Substitutions in an antibody Fv against a Photobacterium cupin protein

The target is a cupin domain-containing protein from Photobacterium, possibly one domain of a longer chain. The site spans several strands, their neighboring loops and a helical stretch near the C-terminus.

Target sequence: MKASDGSGYIRTRYPDAEGAWQNSHYHISTYETYIVQSGRILFAELQDGKALIKELTENEVITVKPGVHHNVFVTPNTDLHTVKHGATQVNDWHTSVELDRLLVEQATGK

Starting Fv, heavy and light variable domains: VH: EVQLVESGGGLVQPGGSLRLSCAASGFTISIREMHWVRQAPGKGLEWLGEIQIFDDNTDYADSVKGRFTISADTSKNTAYLQMNSLRAEDTAVYYCARGASSLPPLILKYWGQGTLVTVSS VL: DIQMTQSPSSLSASVGDRVTITCRASQDISDYLAWYQQKPGKAPKLLIYSADSLQSGVPSRFSGSGSGTDFTLTISSLQPEDFATYYCQQYDSLPLTFGQGTKVEIK

Modelled complex:
């Protein structure tokens, strides 16, 4: 879905009983802003070979710059908004195998 | 329990259109990617495309790009494959598939039972 | 696109035999390789991911090996229920691509 200025918008409503990670990725040119309307997320980003994790709750917001590998763990009964903004180009979305591996290791190594 | 159920297959004439559905249960589709894969009679598996629903990103195999469209309706927990300009070589069993959060991305852990599409005069 | 070539295209073996199927990628895919089993009339079933990691619930007679371009699926002692077609799939990059399949027939 696109706003009048070309920004993208996705709403995620998560009713499931258990939380889940999305897929780790990065954009070459797009910014992403996550807005927690209700519930809770864990926001992960790759820095210096490590997964750094922040918890966001109701009314909290975070913006991810292009090139930053990131993922989101969405908890039950979370209502999350994602705005994609800034320049858009072909082949902008890329998987982050490194971050996915680190997040799987953390889940199994708890 | 994670389940995927395809529907909407059938007989269609060349040049026609058909929309396949993939109803998911046991998980919310908006979190992980959904894939479409087909298998022509007596032939191997061919990946058609995927949608990263949480990021509204789609990718397609060259063989179907421009003719097929993958979409999702998160309120119905259902993914779709819109097939246009169908040709005889599109005759196949069509599967939807998805990964699991415990596995690396793009590995196809969960598969539906498949739905047959026959494109014939 | 990354091409995946399986060998052999088909084989016949007896219960208890050791069966080896190979898969070659047209370029280095590290260990981003999965193996699937498909029985007639059924959807594929994931056996192996990351070249050598056994999926939960898959019998230990199945194993995988390799990295780079050359990969192997081994069934150490073939069972009657292993009659199926086997596919490798690379997931290093899109488009995802499968090998052409190896049909295993049990005598």
């Amino acid at each position: 879905m696109k706003a009048s200025d070309g920004s993208g918008y996705i709403r995620t409503r998560y009713p499931d009983a258990e939380g889940a990670w999305q897929n780790s990725h990065y954009h070459i040119s797009t910014y992403e802003t996550y807005i927690v309307q209700s519930g809770r997320i864990l926001f992960a980003e790759l820095q210096d070979g490590k997964a750094l994790i922040k918890e966001l709750t109701e009314n909290e917001v975070i913006t991810v710059k292009p090139g930053v590998h990131h993922n989101v763990f969405v908890t039950p009964n979370t209502d999350l908004h994602t705005v994609k903004h800034g320049a858009t180009q072909v082949n902008d979305w890329h998987t982050s195998v490194e971050l996915d591996r680190l997040l799987v290791e953390q889940a199994t190594g708890k | 329990e994670v389940q995927l159920v395809e529907s909407g297959g059938g007989l269609v004439q060349p040049g026609g259109s058909l929309r396949l559905s993939c109803a998911a249960s046991g998980f919310t589709i908006s979190i992980r990617e959904m894939h479409w894969v087909r298998q022509a009679p007596g032939k191997g598996l061919e990946w058609l495309g995927e949608i990263q629903i949480f990021d509204d990103n789609t990718d397609y195999a060259d063989s179907v790009k421009g003719r097929f469209t993958i979409s999702a309706d998160t309120s119905k927990n259902t993914a779709y494959l819109q097939m246009n300009s169908l040709r005889a070589e599109d005759t196949a069993v069509y599967y939807c598939a998805r990964g699991a959060s415990s596995l690396p991305p793009l590995i196809l852990k969960y598969w539906g039972q498949g739905t047959l599409v026959t494109v014939s005069s | 696109d990354i091409q995946m070539t399986q060998s052999p295209s088909s084989l016949s073996a007896s219960v208890g035999d050791r069966v080896t199927i190979t898969c070659r990628a047209s370029q280095d895919i590290s260990d981003y390789l999965a193996w699937y089993q498909q029985k007639p009339g059924k959807a594929p079933k994931l056996l192996i991911y990351s070249a050598d990691s056994l999926q939960s619930g898959v019998p230990s007679r199945f194993s995988g090996s390799g990295s780079g371009t050359d990969f192997t699926l081994t069934i150490s002692s073939l069972q009657p229920e292993d009659f199926a077609t086997y596919y490798c799939q690379q997931y290093d990059s899109l488009p995802l691509t499968f090998g052409q399949g190896t049909k295993v027939e049990i005598k």

Residues are numbered sequentially along each chain, not by an antibody scheme. All structures here are predicted, and each effect comes from comparing modelled interfaces, not from measurement. Each mutant is built on and compared with the parent sequence, the best design so far.

The first mutant combines heavy I31V, Q52R and F54M. Ile31, in CDR-H1, rests against target Tyr14, Ala20, Gln22 and Val74. In CDR-H2, Gln52 hydrogen-bonds to target Asn23 and touches Trp93, while Phe54 lies against target Gln22, Asn23 and His25. The mutant is predicted to bind worse. It has no reliable placement on the target, so the loss cannot be assigned to one substitution.

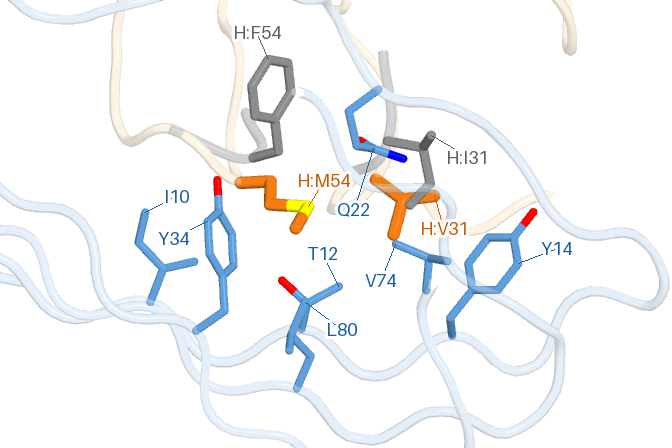
Heavy F54M and I31V near target Tyr14, Gln22 and Val74, with old side chains gray, new ones orange and target residues blue. Only one of the repeated predictions is pictured each time, with dashes for its possible hydrogen bonds; only those that persist from model to model count as bonds in the text.

Next come heavy I31F, F54L and D55L. Alongside the Ile31 and Phe54 contacts, this alters Asp55, which forms a salt bridge with target Lys84 and hydrogen bonds to His27 and Trp93, though it sits near the like-charged Glu32. A much weaker binder is expected. The model finds no dependable pose; leucine cannot form the salt bridge, but that is only one possible cause.

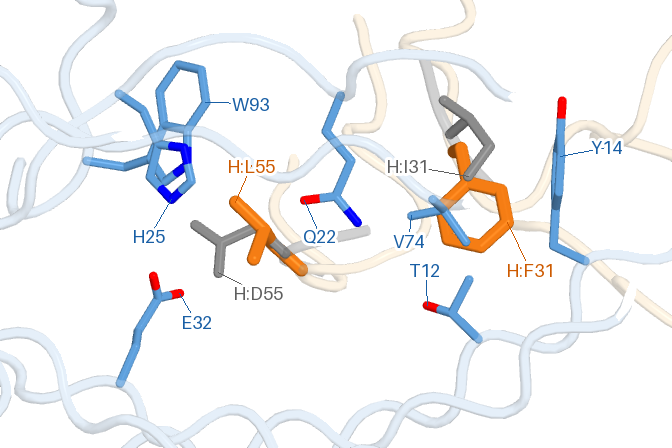
Heavy I31F and D55L overlaid on the parent pose, near target Tyr14, Glu32 and Trp93.

Heavy F54L alone replaces the ring lying against target Gln22, Asn23 and His25. This is computed to be highly unfavorable, and the docking becomes uncertain. Short, branched leucine may fit this surface poorly.

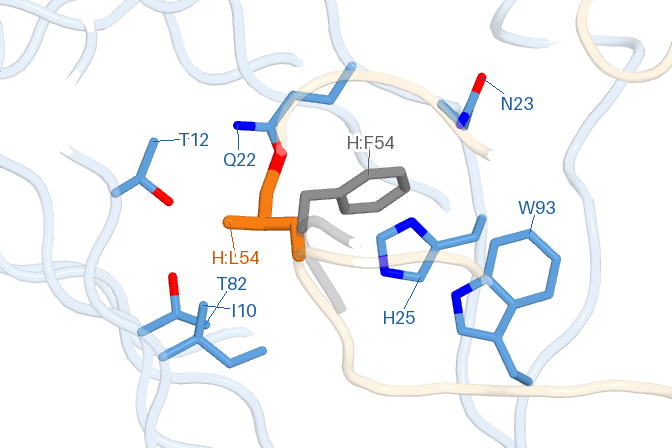
Heavy F54L with target Gln22, Asn23 and His25.

Heavy F54L is then joined by heavy F27N and N57Y. Phe27 only grazes target Asp16, and Asn57 leans on target Trp93. The set is predicted to impair binding. No trustworthy contacts emerge, and F54L could account for the loss by itself.

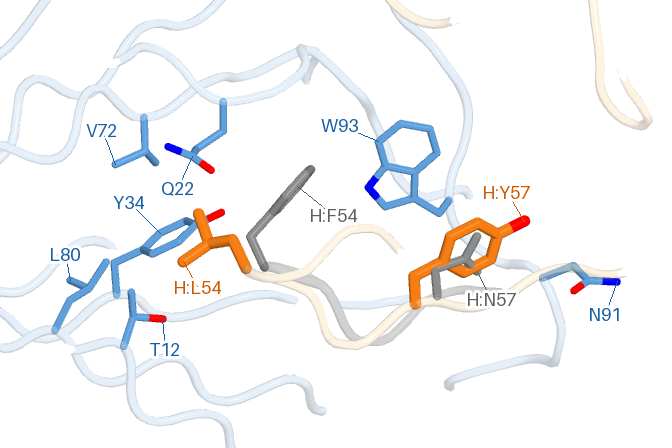
Heavy F54L and N57Y near target Gln22, Leu80 and Trp93.

Another mutant carries heavy F27W, heavy D56N and light Y32H. Heavy Phe27 brushes target Asp16, heavy Asp56 touches target Ile10, and light Tyr32 covers Val97 on the target helix. Affinity is expected to fall sharply. With no settled pose, the contacts offer no explanation.

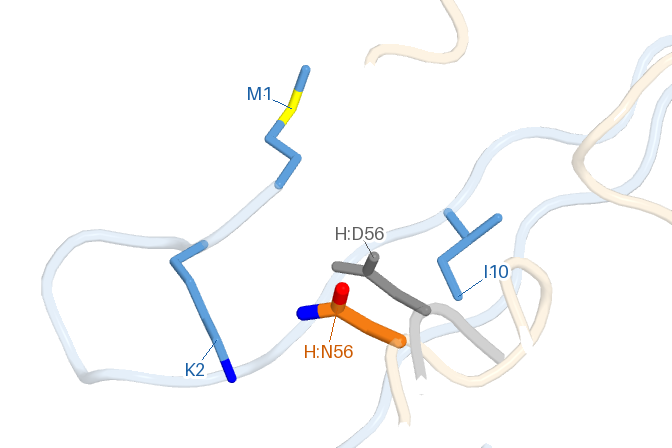
Heavy D56N beside target Met1, Lys2 and Ile10.

Heavy I31L, F54L and D56S change the side chains facing target Tyr14, Gln22 and Ile10, respectively. The mutant is predicted to bind far worse. Its placement is unresolved, and since F54L alone behaves similarly, little can be learned about the other two.

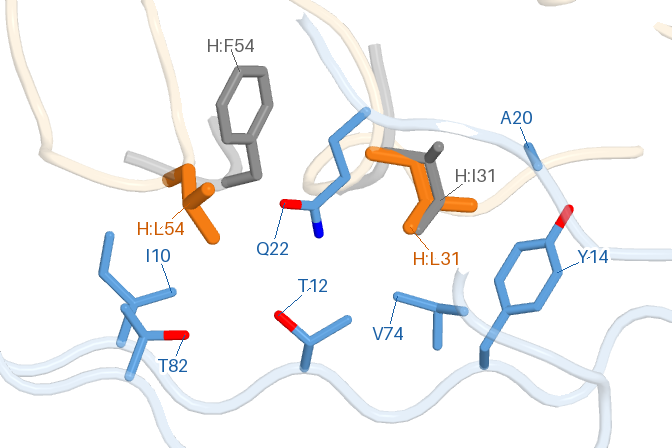
Heavy I31L and F54L near target Tyr14, Gln22 and Val74.

Heavy I31L, F54N and N57W alter the contacts with target Val74, His25 and Trp93, among others. The combination is computed to be strongly unfavorable. Again no pose is convincing, though a small polar asparagine plausibly offers too little packing surface at heavy position 54.

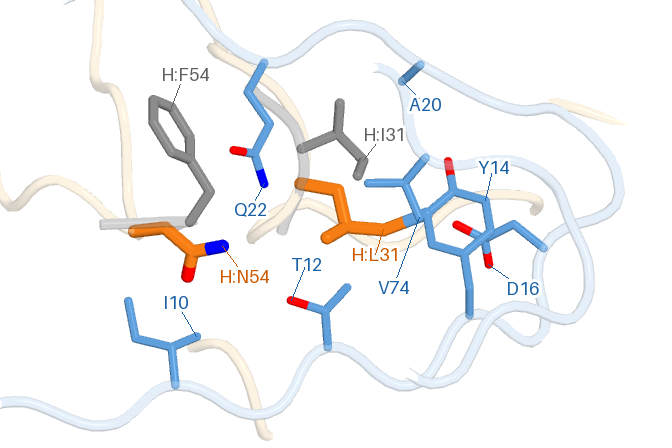
Heavy I31L and F54N near target Thr12, Tyr14 and Gln22.

Heavy R32Y replaces a CDR-H1 arginine that lies along target Gln22 and hydrogen-bonds to Asn23. It is predicted to improve binding greatly, and the mutant becomes the parent sequence. Tyr32 packs against target Tyr14 and hydrogen-bonds to it, and the Fv shifts. Heavy Ser30 now bonds to the target Arg13 backbone, and the heavy Ile31 backbone to target Gln22, while heavy Gln52 loses its bond to target Asn23. Heavy Phe54 sits among target Thr12, Gln22, Tyr34, Val72, Val74 and Leu80. The tyrosine probably favors a pose that seats position 54 in this largely hydrophobic pocket.

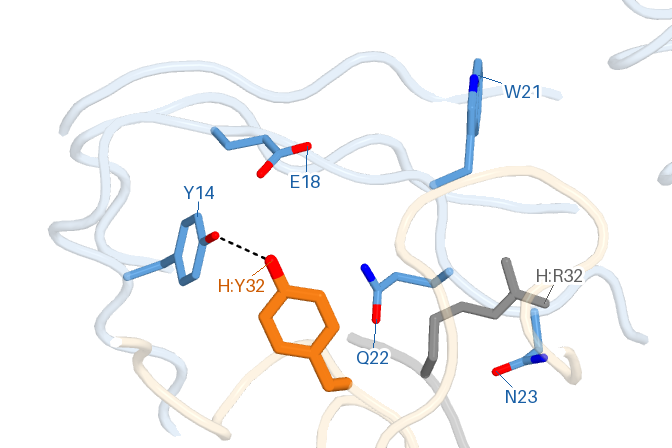
Heavy R32Y with target Tyr14, Gln22 and Asn23.

Heavy Q52R and F54M are now combined with light D92Y. Gln52 touches target Asn23 and Trp93, Phe54 occupies the pocket, and light Asp92 in CDR-L3 has no persistent partner. This mutant is expected to be a stronger binder, and all three substitutions carry forward. Arg52 lies against target Trp93, Met54 keeps the pocket contacts, and light Tyr92 reaches target Val97. Heavy Asp55 regains its salt bridge to target Lys84, and heavy Ser101 makes a backbone hydrogen bond with target Trp21. Covering a valine with an aromatic ring may help, but no substitution is isolated. Both heavy changes were in the first mutant, so their context seems to matter.

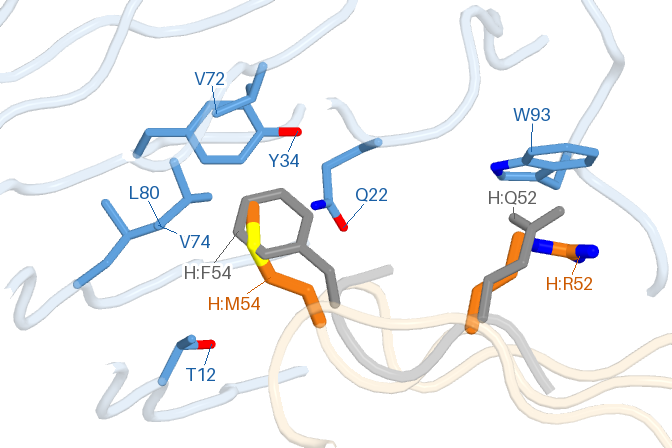
Heavy F54M and Q52R with target Tyr34, Val72, Leu80 and Trp93.

Heavy I31V, heavy G99E and light L94K follow. Ile31 contacts target Tyr14, Ala20 and Val74 and bonds through its backbone to Gln22. Gly99 in CDR-H3 has no stable contact, and light Leu94 just reaches target Trp93. Much worse binding is predicted. The pose is ill-defined, leaving the cause open.

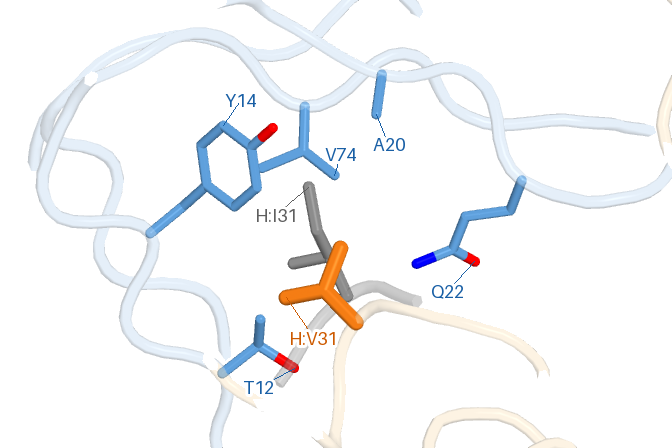
Heavy I31V near target Tyr14, Ala20 and Val74.

Heavy I31V is next paired with heavy N57S and P105R. Ile31 has the same partners, Asn57 skims target Lys84 and Trp93, and Pro105 in CDR-H3 rests on target Asn23. The set is expected to enhance affinity and forms the new parent sequence. Val31 keeps its contacts except target Ala20, and Ser57 stays peripheral. Arg105 extends along target Trp21, Gln22 and Asn23 and bonds to the Trp21 backbone. Heavy Asp55 gains packing against target Trp93, while heavy Tyr32 loses packing against target Tyr14 but keeps the hydrogen bond. The arginine's reach is a plausible, unseparated source of the gain.

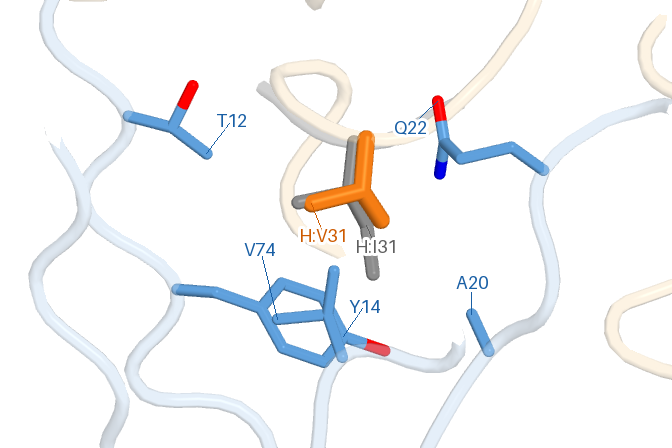
Heavy I31V with target Tyr14, Gln22 and Val74.

Heavy G99E alone puts an acidic side chain where glycine has no lasting contact. Predicted binding is essentially unchanged, and the parent sequence stays. Glu99 hydrogen-bonds to target Asn23, perhaps just repaying the cost of desolvating its charge. This result and the tolerance of Val31 cast suspicion on light L94K in the earlier triple, although the backgrounds differ.

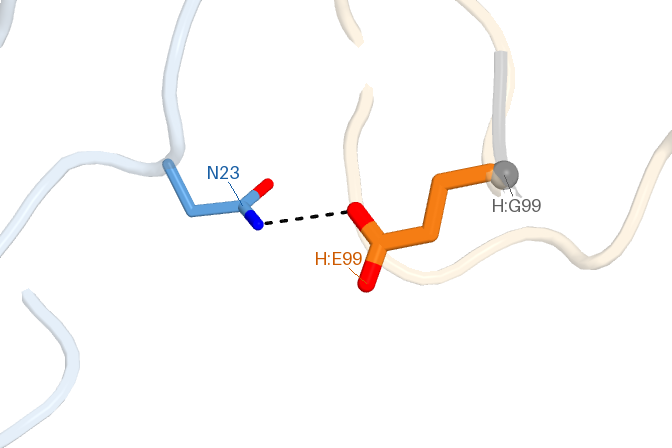
Heavy G99E beside target Asn23.

Heavy I107G removes a CDR-H3 side chain that makes no consistent target contact. The mutant is predicted to bind better and is kept. Gly107 has no partner either, but heavy Pro104 now meets target Trp21 and Asp100, and heavy Glu33 packs against target Asn23. Heavy Leu103 leaves target Trp21 and Leu103, and heavy Arg105 gives up its bond to target Trp21 but forms a salt bridge with target Asp100 in this model. Glycine likely acts indirectly, letting the loop resettle against the helix.

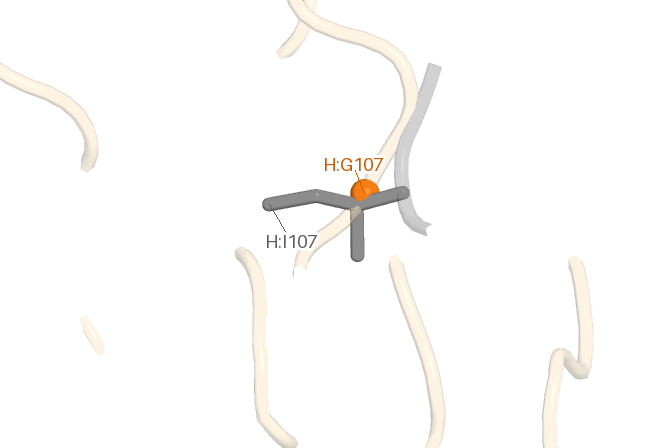
Heavy I107G, with no target residue near enough to draw.

Heavy V31I, Y32R and R52Q restore three starting residues. Val31 touches target Tyr14 and Val74 and bonds to Gln22, Tyr32 bonds to target Tyr14 and touches Ala20, and Arg52 lies on target Trp93. The reversal is expected to reduce affinity greatly. Arg32 bonds to target Asn23 and the Trp21 backbone instead of Tyr14, Ile31 lacks the Gln22 bond, and Gln52 touches target Asn23 and Trp93. Heavy Met54 loses target Thr12, and new hydrogen bonds from heavy Asp55 evidently do not compensate. Given the effect of R32Y alone, losing the tyrosine is the likeliest cause.

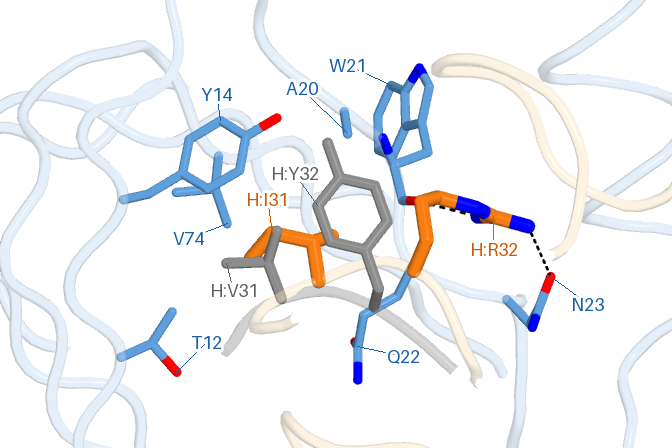
Heavy V31I and Y32R with target Tyr14, Trp21 and Asn23.

Heavy D55E lengthens the acid that pairs with target Lys84 and touches Trp93, close to Glu32. It is computed to be about neutral and is not adopted. Glu55 keeps these contacts and adds hydrogen bonds to target His25 and Tyr34. Desolvation or the larger side chain's flexibility may offset them.

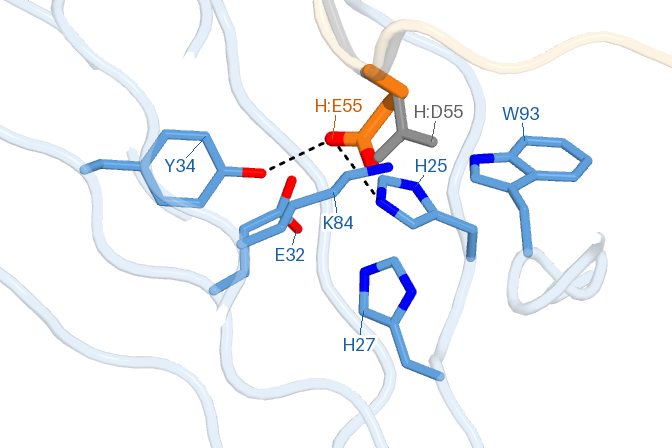
Heavy D55E with target His25, Glu32, Tyr34 and Lys84.

The best design carries heavy I31V, R32Y, Q52R, F54M, N57S, P105R and I107G with light D92Y. It is predicted to bind far better than the start, with a confidently modelled interface.

Final sequence: VH: EVQLVESGGGLVQPGGSLRLSCAASGFTISVYEMHWVRQAPGKGLEWLGEIRIMDDSTDYADSVKGRFTISADTSKNTAYLQMNSLRAEDTAVYYCARGASSLPRLGLKYWGQGTLVTVSS VL: DIQMTQSPSSLSASVGDRVTITCRASQDISDYLAWYQQKPGKAPKLLIYSADSLQSGVPSRFSGSGSGTDFTLTISSLQPEDFATYYCQQYYSLPLTFGQGTKVEIK

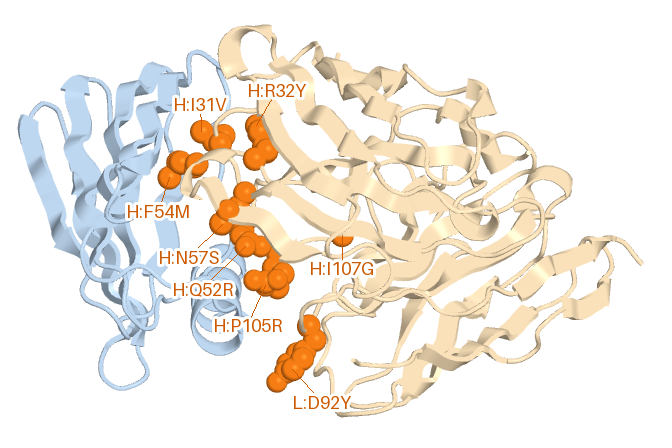
The final complex, with the target pale blue, the Fv pale orange and substituted side chains as orange spheres.

Overall, the predictions favor tyrosine at heavy 32 bonding to target Tyr14, with valine or isoleucine at heavy 31 against target Val74. They favor methionine or phenylalanine at heavy 54, in the pocket by target Val72 and Leu80, and either acid at heavy 55 for target Lys84. At the helix, they favor glycine at heavy 107, which appears to help heavy Pro104 and Arg105 meet target Asp100. Arg105, heavy Arg52 on target Trp93 and light Tyr92 beside light Tyr32 on target Val97 are supported only in combinations. The predictions argue against arginine at heavy 32, leucine at heavy 54 at least in the starting pose, and more tentatively lysine at light 94. Extra hydrogen bonds alone, as from heavy Glu55 or Glu99, bring no predicted gain.